# Shaping a minibinder against a DUF4032 domain-containing protein

The target was a DUF4032 domain-containing protein from unclassified Acidobacteriota.

Target sequence: MVRLEPHNAQLLLQIYDMRREEKLRQAREWFMGKFWAETTEEFAALCPVGSQENAYYRMVTSYWEMVCSIVNRGMLDEDFYFENTGESLLVWLRVKNVVAQMRENRKNPLLLRNLETLADKHEKWMAARAPGALEETRKMLETMRKRGPSSR

Starting binder sequence: SRPSRSDRLRRRFVELAEATGDPEVADRVARVADRYEDPDDPLGLRAALADFKRRNRGNPKLYAFVQFVLMMI

Every structure and binding outcome described here was computed by a model rather than measured.

## Contacts from binder helices 1, 3 and 4

The first variant combined the binder mutations R46I and Q67D, which sharply lowered predicted affinity. Isoleucine still touched target Y16 but lost the arginine's hydrogen bonds to that residue and to the backbone of target N84. Binder Q67 had rested against target L90 and M126 and hydrogen-bonded to target T137, whereas the shorter, charged aspartate only grazed target G86. The starting design remained the parent sequence, to be replaced only when a variant improved on it.

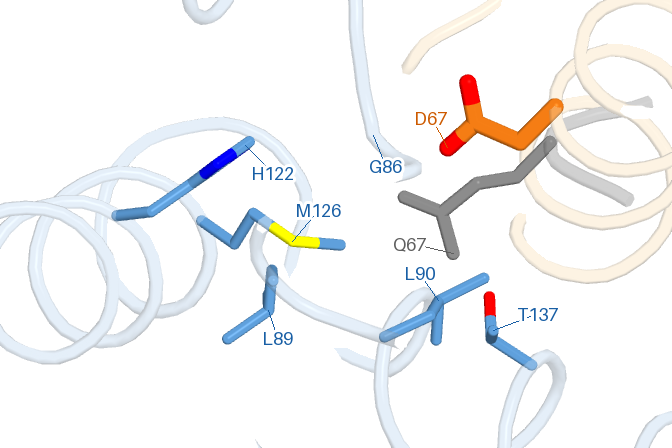
Q67D near target L90, M126 and T137, with the old side chain gray, the new one orange and target residues blue. Each close-up shows one of several predicted models, with close polar atoms joined by dashes; some don't hold up in repeat predictions, and the text doesn't count them.

The model suggested that A19L with R57K left affinity far lower than before. Binder A19 had touched target M140 and M144, while leucine met T143 and M144 instead. Lysine stayed against target R129 and A130 but lacked the arginine's hydrogen bond to the R129 backbone. Either mutation could have been responsible.

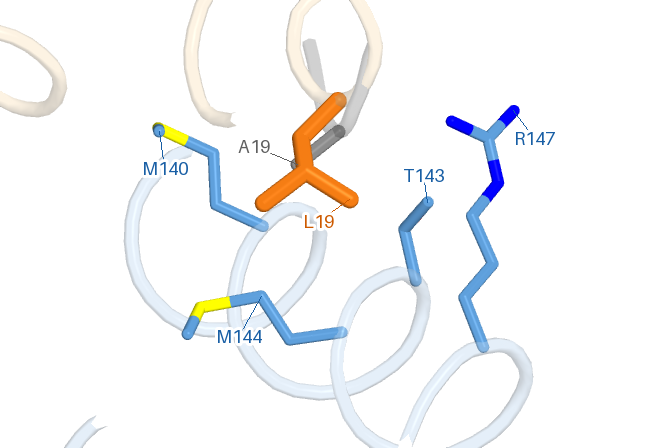
A19L beside target M140, T143 and M144.

With T20L, predicted affinity worsened. Both side chains touched target M140, but binder E18 lost its salt bridge to target R147, and binder A19 lost target M144. The larger leucine may have nudged this stretch of helix 1 out of place.

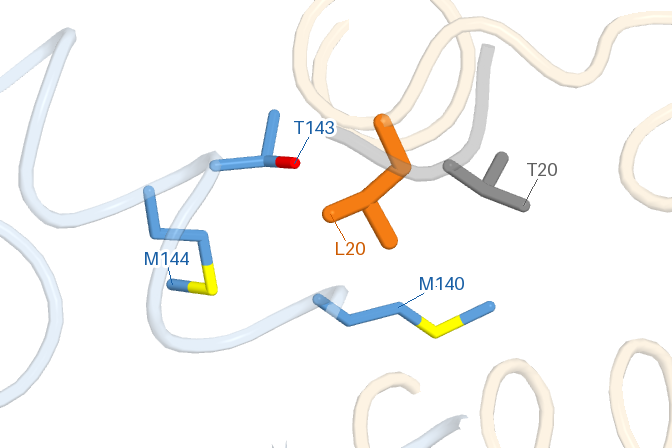
T20L beside target M140, T143 and M144.

R46I, placed alone in the parent sequence, shifted predicted binding unfavorably. Contact with target Y16 again survived while the hydrogen bonds to target Y16 and N84 disappeared, since a hydrocarbon side chain cannot make them. The drop was smaller than in the first variant, suggesting that Q67D had added harm there.

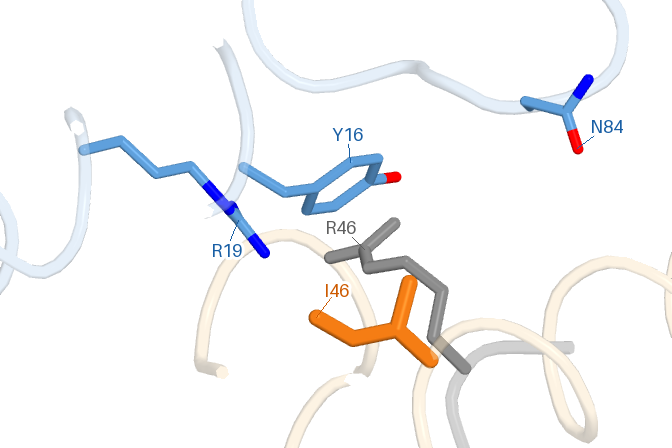
R46I near target Y16, R19 and N84.

Together, F68A and I73L greatly reduced predicted affinity. The ring of binder F68 had spanned a largely hydrophobic patch of target L90, T137, M140, L141 and M144, of which alanine reached only M140. Binder position 73 kept its backbone hydrogen bonds to target R19 and R20, making the missing ring the likelier cause.

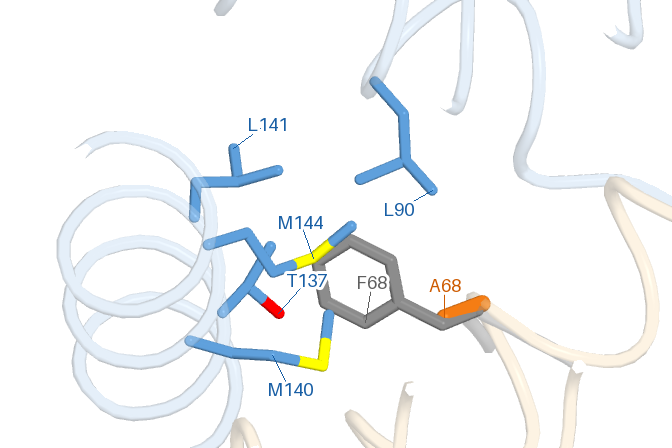
F68A among target L90, T137, M140, L141 and M144.

## The loop before helix 4 and the helical faces

According to the model, R57W left affinity much lower. Tryptophan lay against target A130 and P131 but gave up the hydrogen bond to the backbone of target R129. Lysine had lost the same bond, so arginine's reach and hydrogen-bonding geometry probably mattered here, despite the positive charge nearby.

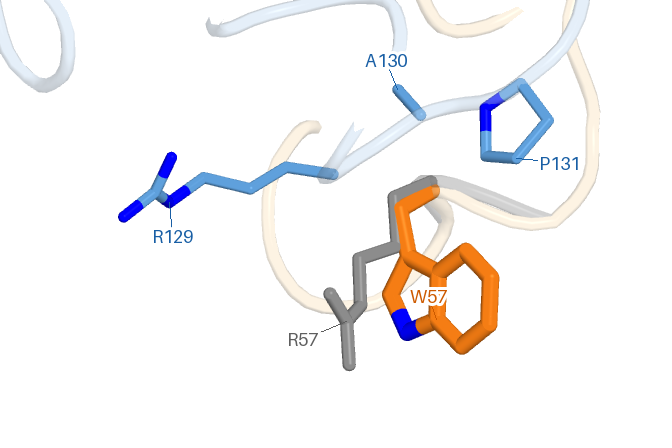
R57W beside target R129, A130 and P131.

Next came R8Y, and predicted affinity stayed about the same. Neither side chain held a steady contact with the target, which fitted the neutral result. The parent sequence was left as it was.

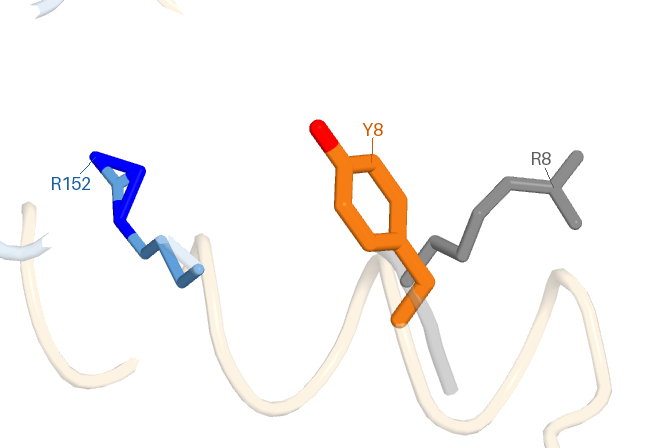
R8Y, shown with target R152.

Introducing K61T and F68L weakened predicted binding considerably. Threonine kept contact with target E136 and added a hydrogen bond to it. Leucine retained target L90 and M140 but lost T137, L141 and M144. As with F68A, binder Q67 also lost its hydrogen bond to target T137, hinting that this patch needed the ring's size as well as its hydrophobicity.

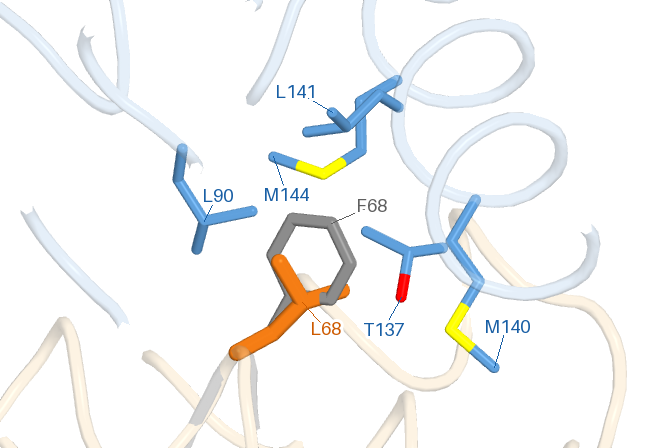
F68L among target L90, T137, M140, L141 and M144.

K53Y and A64L cut predicted affinity severely. The model could not place this variant reliably, so there were no new contacts to interpret. Binder K53 had only brushed target F82, while binder A64 had sat against target E136 and T137. Crowding by leucine was a plausible but untested explanation.

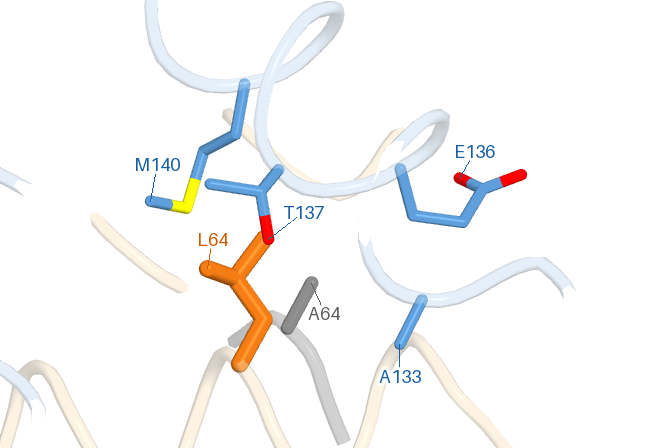
A64L near target A133, E136, T137 and M140.

## Binder helix 1 and the ends of helix 4

The model suggested that R8Y with M71A left affinity higher than before, and this variant became the parent sequence. Tyrosine now lay against target E29 and hydrogen-bonded to its backbone, while binder R5 gained a salt bridge to the same glutamate. Alanine gave up methionine's contacts with target M32 and L90 but kept target E87 and a backbone hydrogen bond to target R28. Because R8Y alone had been neutral, the gain seemed to need M71A, by itself or in partnership. The smaller residue may have let the binder settle differently.

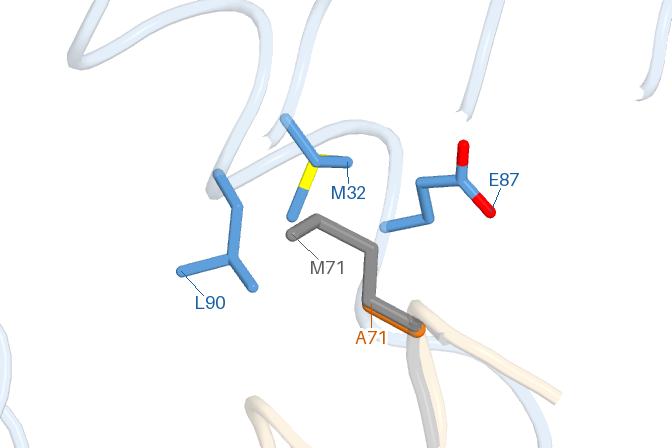
M71A near target M32, E87 and L90.

With P60A and M72Y, predicted affinity improved again, and both were carried forward. Alanine kept proline's contact with target G132 but lost target E136. Binder M72 had merely skimmed target R28, whereas tyrosine rested on target M32. Aromatic rings pair well with methionine, which may explain the gain, although neither mutation was tested alone.

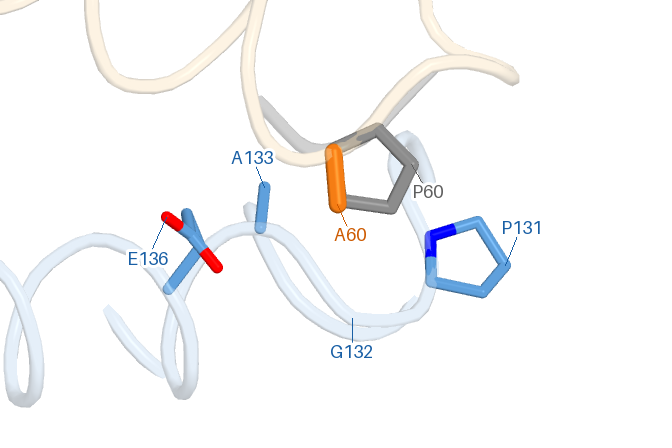
P60A near target G132 and E136.

A19L and K61V, placed in this new parent sequence, weakened predicted binding. Leucine again lost alanine's contact with target M140 and lay against target T143 and M144. Valine still touched target E136 but offered no positive charge to complement it. Both changes could have contributed.

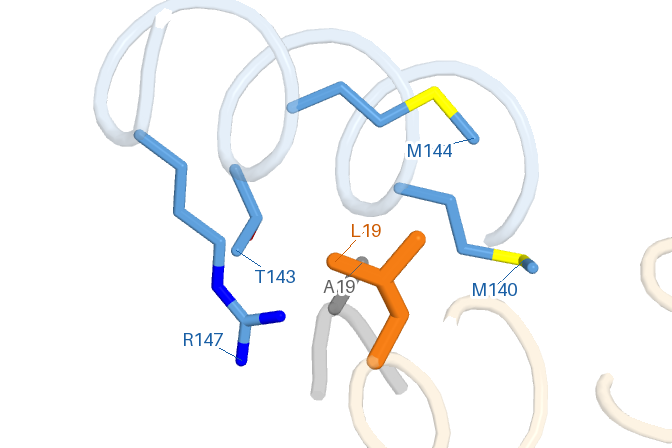
A19L beside target M140, T143, M144 and R147.

E15F lowered predicted affinity steeply. Glutamate and phenylalanine both touched target M144, so the local contacts did not explain the drop. Farther away, some contacts appeared and others vanished, including a backbone hydrogen bond from binder L70 to target R19.

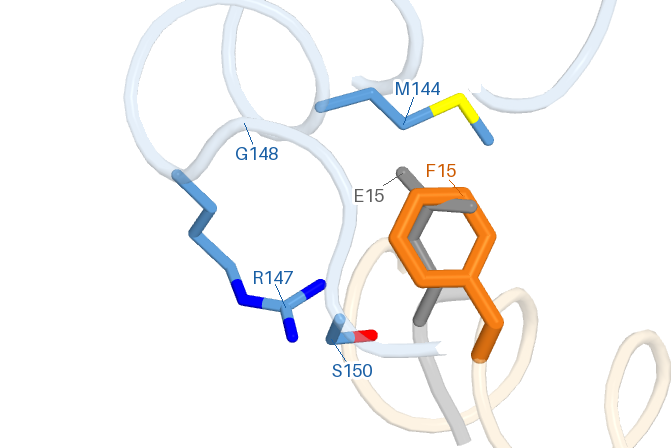
E15F near target M144 and R147.

In the model, K61W with A71P left affinity far lower, and no dependable binding arrangement emerged. Binder K61 had touched target E136, and the backbone of binder A71 had hydrogen-bonded to target R19 and R28. Proline lacks the amide hydrogen that a helix uses and may have distorted the end of helix 4, though the bulky tryptophan could also have interfered.

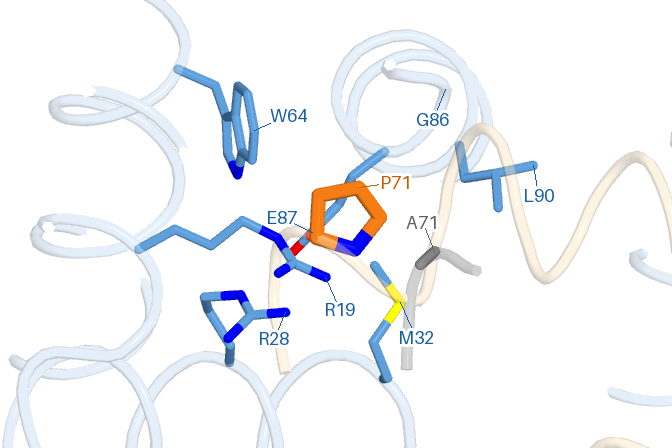
A71P, with the variant laid onto the parent sequence's pose, near target R19, R28, M32 and E87.

After Y8F and R54I, predicted affinity was roughly maintained, and neither was adopted. Phenylalanine lay against target E29 as tyrosine had, suggesting that the hydroxyl was dispensable here. Binder position 54 made no lasting target contact with either side chain.

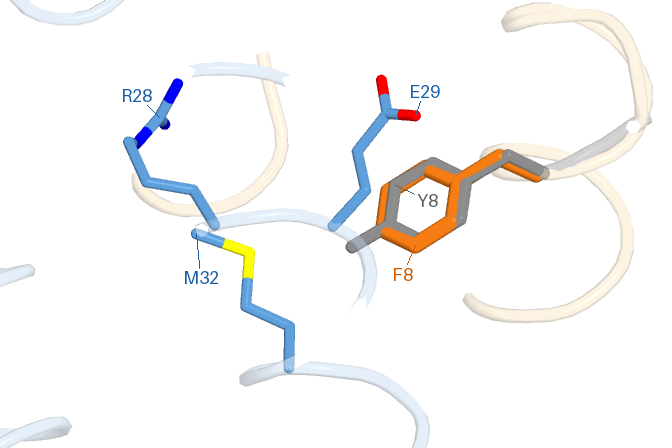
Y8F near target R28, E29 and M32.

Putting R12T and A19M into the parent sequence made predicted binding much weaker. Binder R12 had only grazed target G33, and threonine found no steady partner. Methionine, like leucine before it, reached target T143 and M144 but lost M140. Every enlargement of binder A19 had accompanied a decline, although always alongside another mutation.

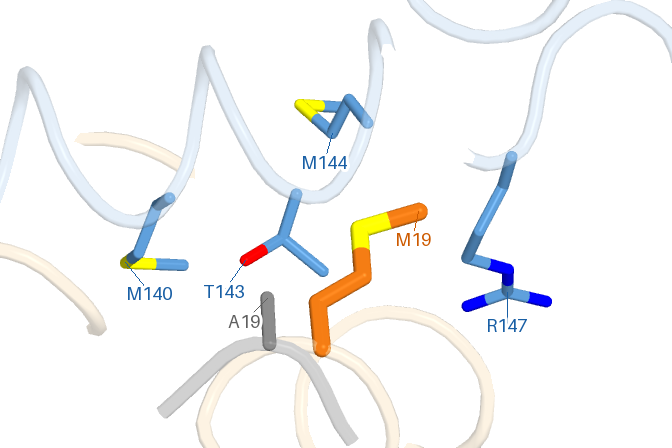
A19M beside target M140, T143 and M144.

## Around target Y16 and R20

R46Y raised predicted affinity and joined the parent sequence. Tyrosine preserved the contact with target Y16 and the hydrogen bond to the backbone of target N84, while removing a positive charge near target R19. Binder P42 and L43 also gained backbone hydrogen bonds to target Y16. Isoleucine had removed the charge too, but lost the bond to target N84, so the benefit probably came from easing repulsion while keeping a hydrogen-bond donor.

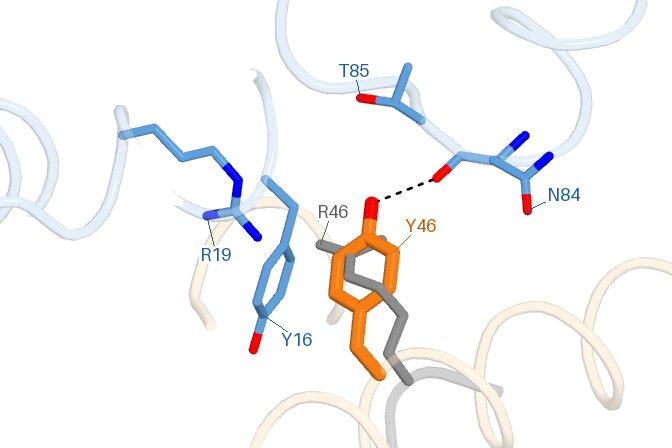
R46Y near target Y16, R19 and N84.

The model suggested that Y8R with I73V left affinity lower, and neither was kept. Arginine formed a salt bridge with target E29, but it lost tyrosine's hydrogen bond to that residue's backbone and sat near the positive target R25. Binder R5 also lost its own bridge to target E29. Valine kept the backbone hydrogen bond to target R20, so Y8R seemed the likelier cause.

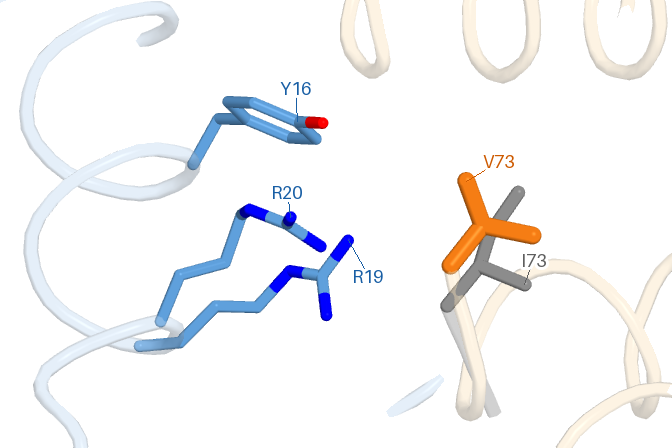
I73V near target Y16, R19 and R20.

## The whole interface

The best design carried R8Y, R46Y, P60A, M71A and M72Y. It was predicted to bind far better than the starting design, with a confidently modelled interface.

Final binder sequence: SRPSRSDYLRRRFVELAEATGDPEVADRVARVADRYEDPDDPLGLYAALADFKRRNRGNAKLYAFVQFVLAYI

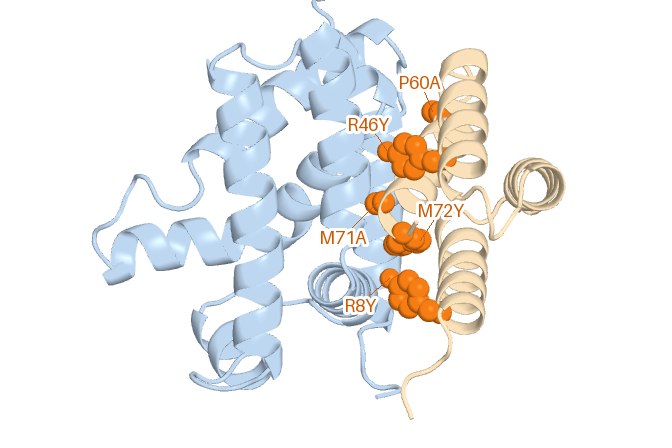
The final complex, with the target pale blue, the binder pale orange and the side chains that differ from the start as orange spheres.

The predictions favored a binder with phenylalanine at 68 to cover the hydrophobic patch around target L90 and M140, glutamine at 67 to hydrogen-bond with target T137, and arginine at 57 to reach the backbone of target R129. At binder position 46 they preferred tyrosine, an uncharged ring able to donate a hydrogen bond. Paired mutations gave less direct support for alanine at 71 and for aromatic residues at 8 and 72, facing target E29 and M32 respectively.

The predictions argued against leucine at binder position 20, phenylalanine at 15, and side chains at 46 or 57 that lost their hydrogen bonds to the target backbone. With less certainty about individual causes, they also disfavored shrinking binder F68, enlarging binder A19 or A64, and placing aspartate at 67 or proline at 71.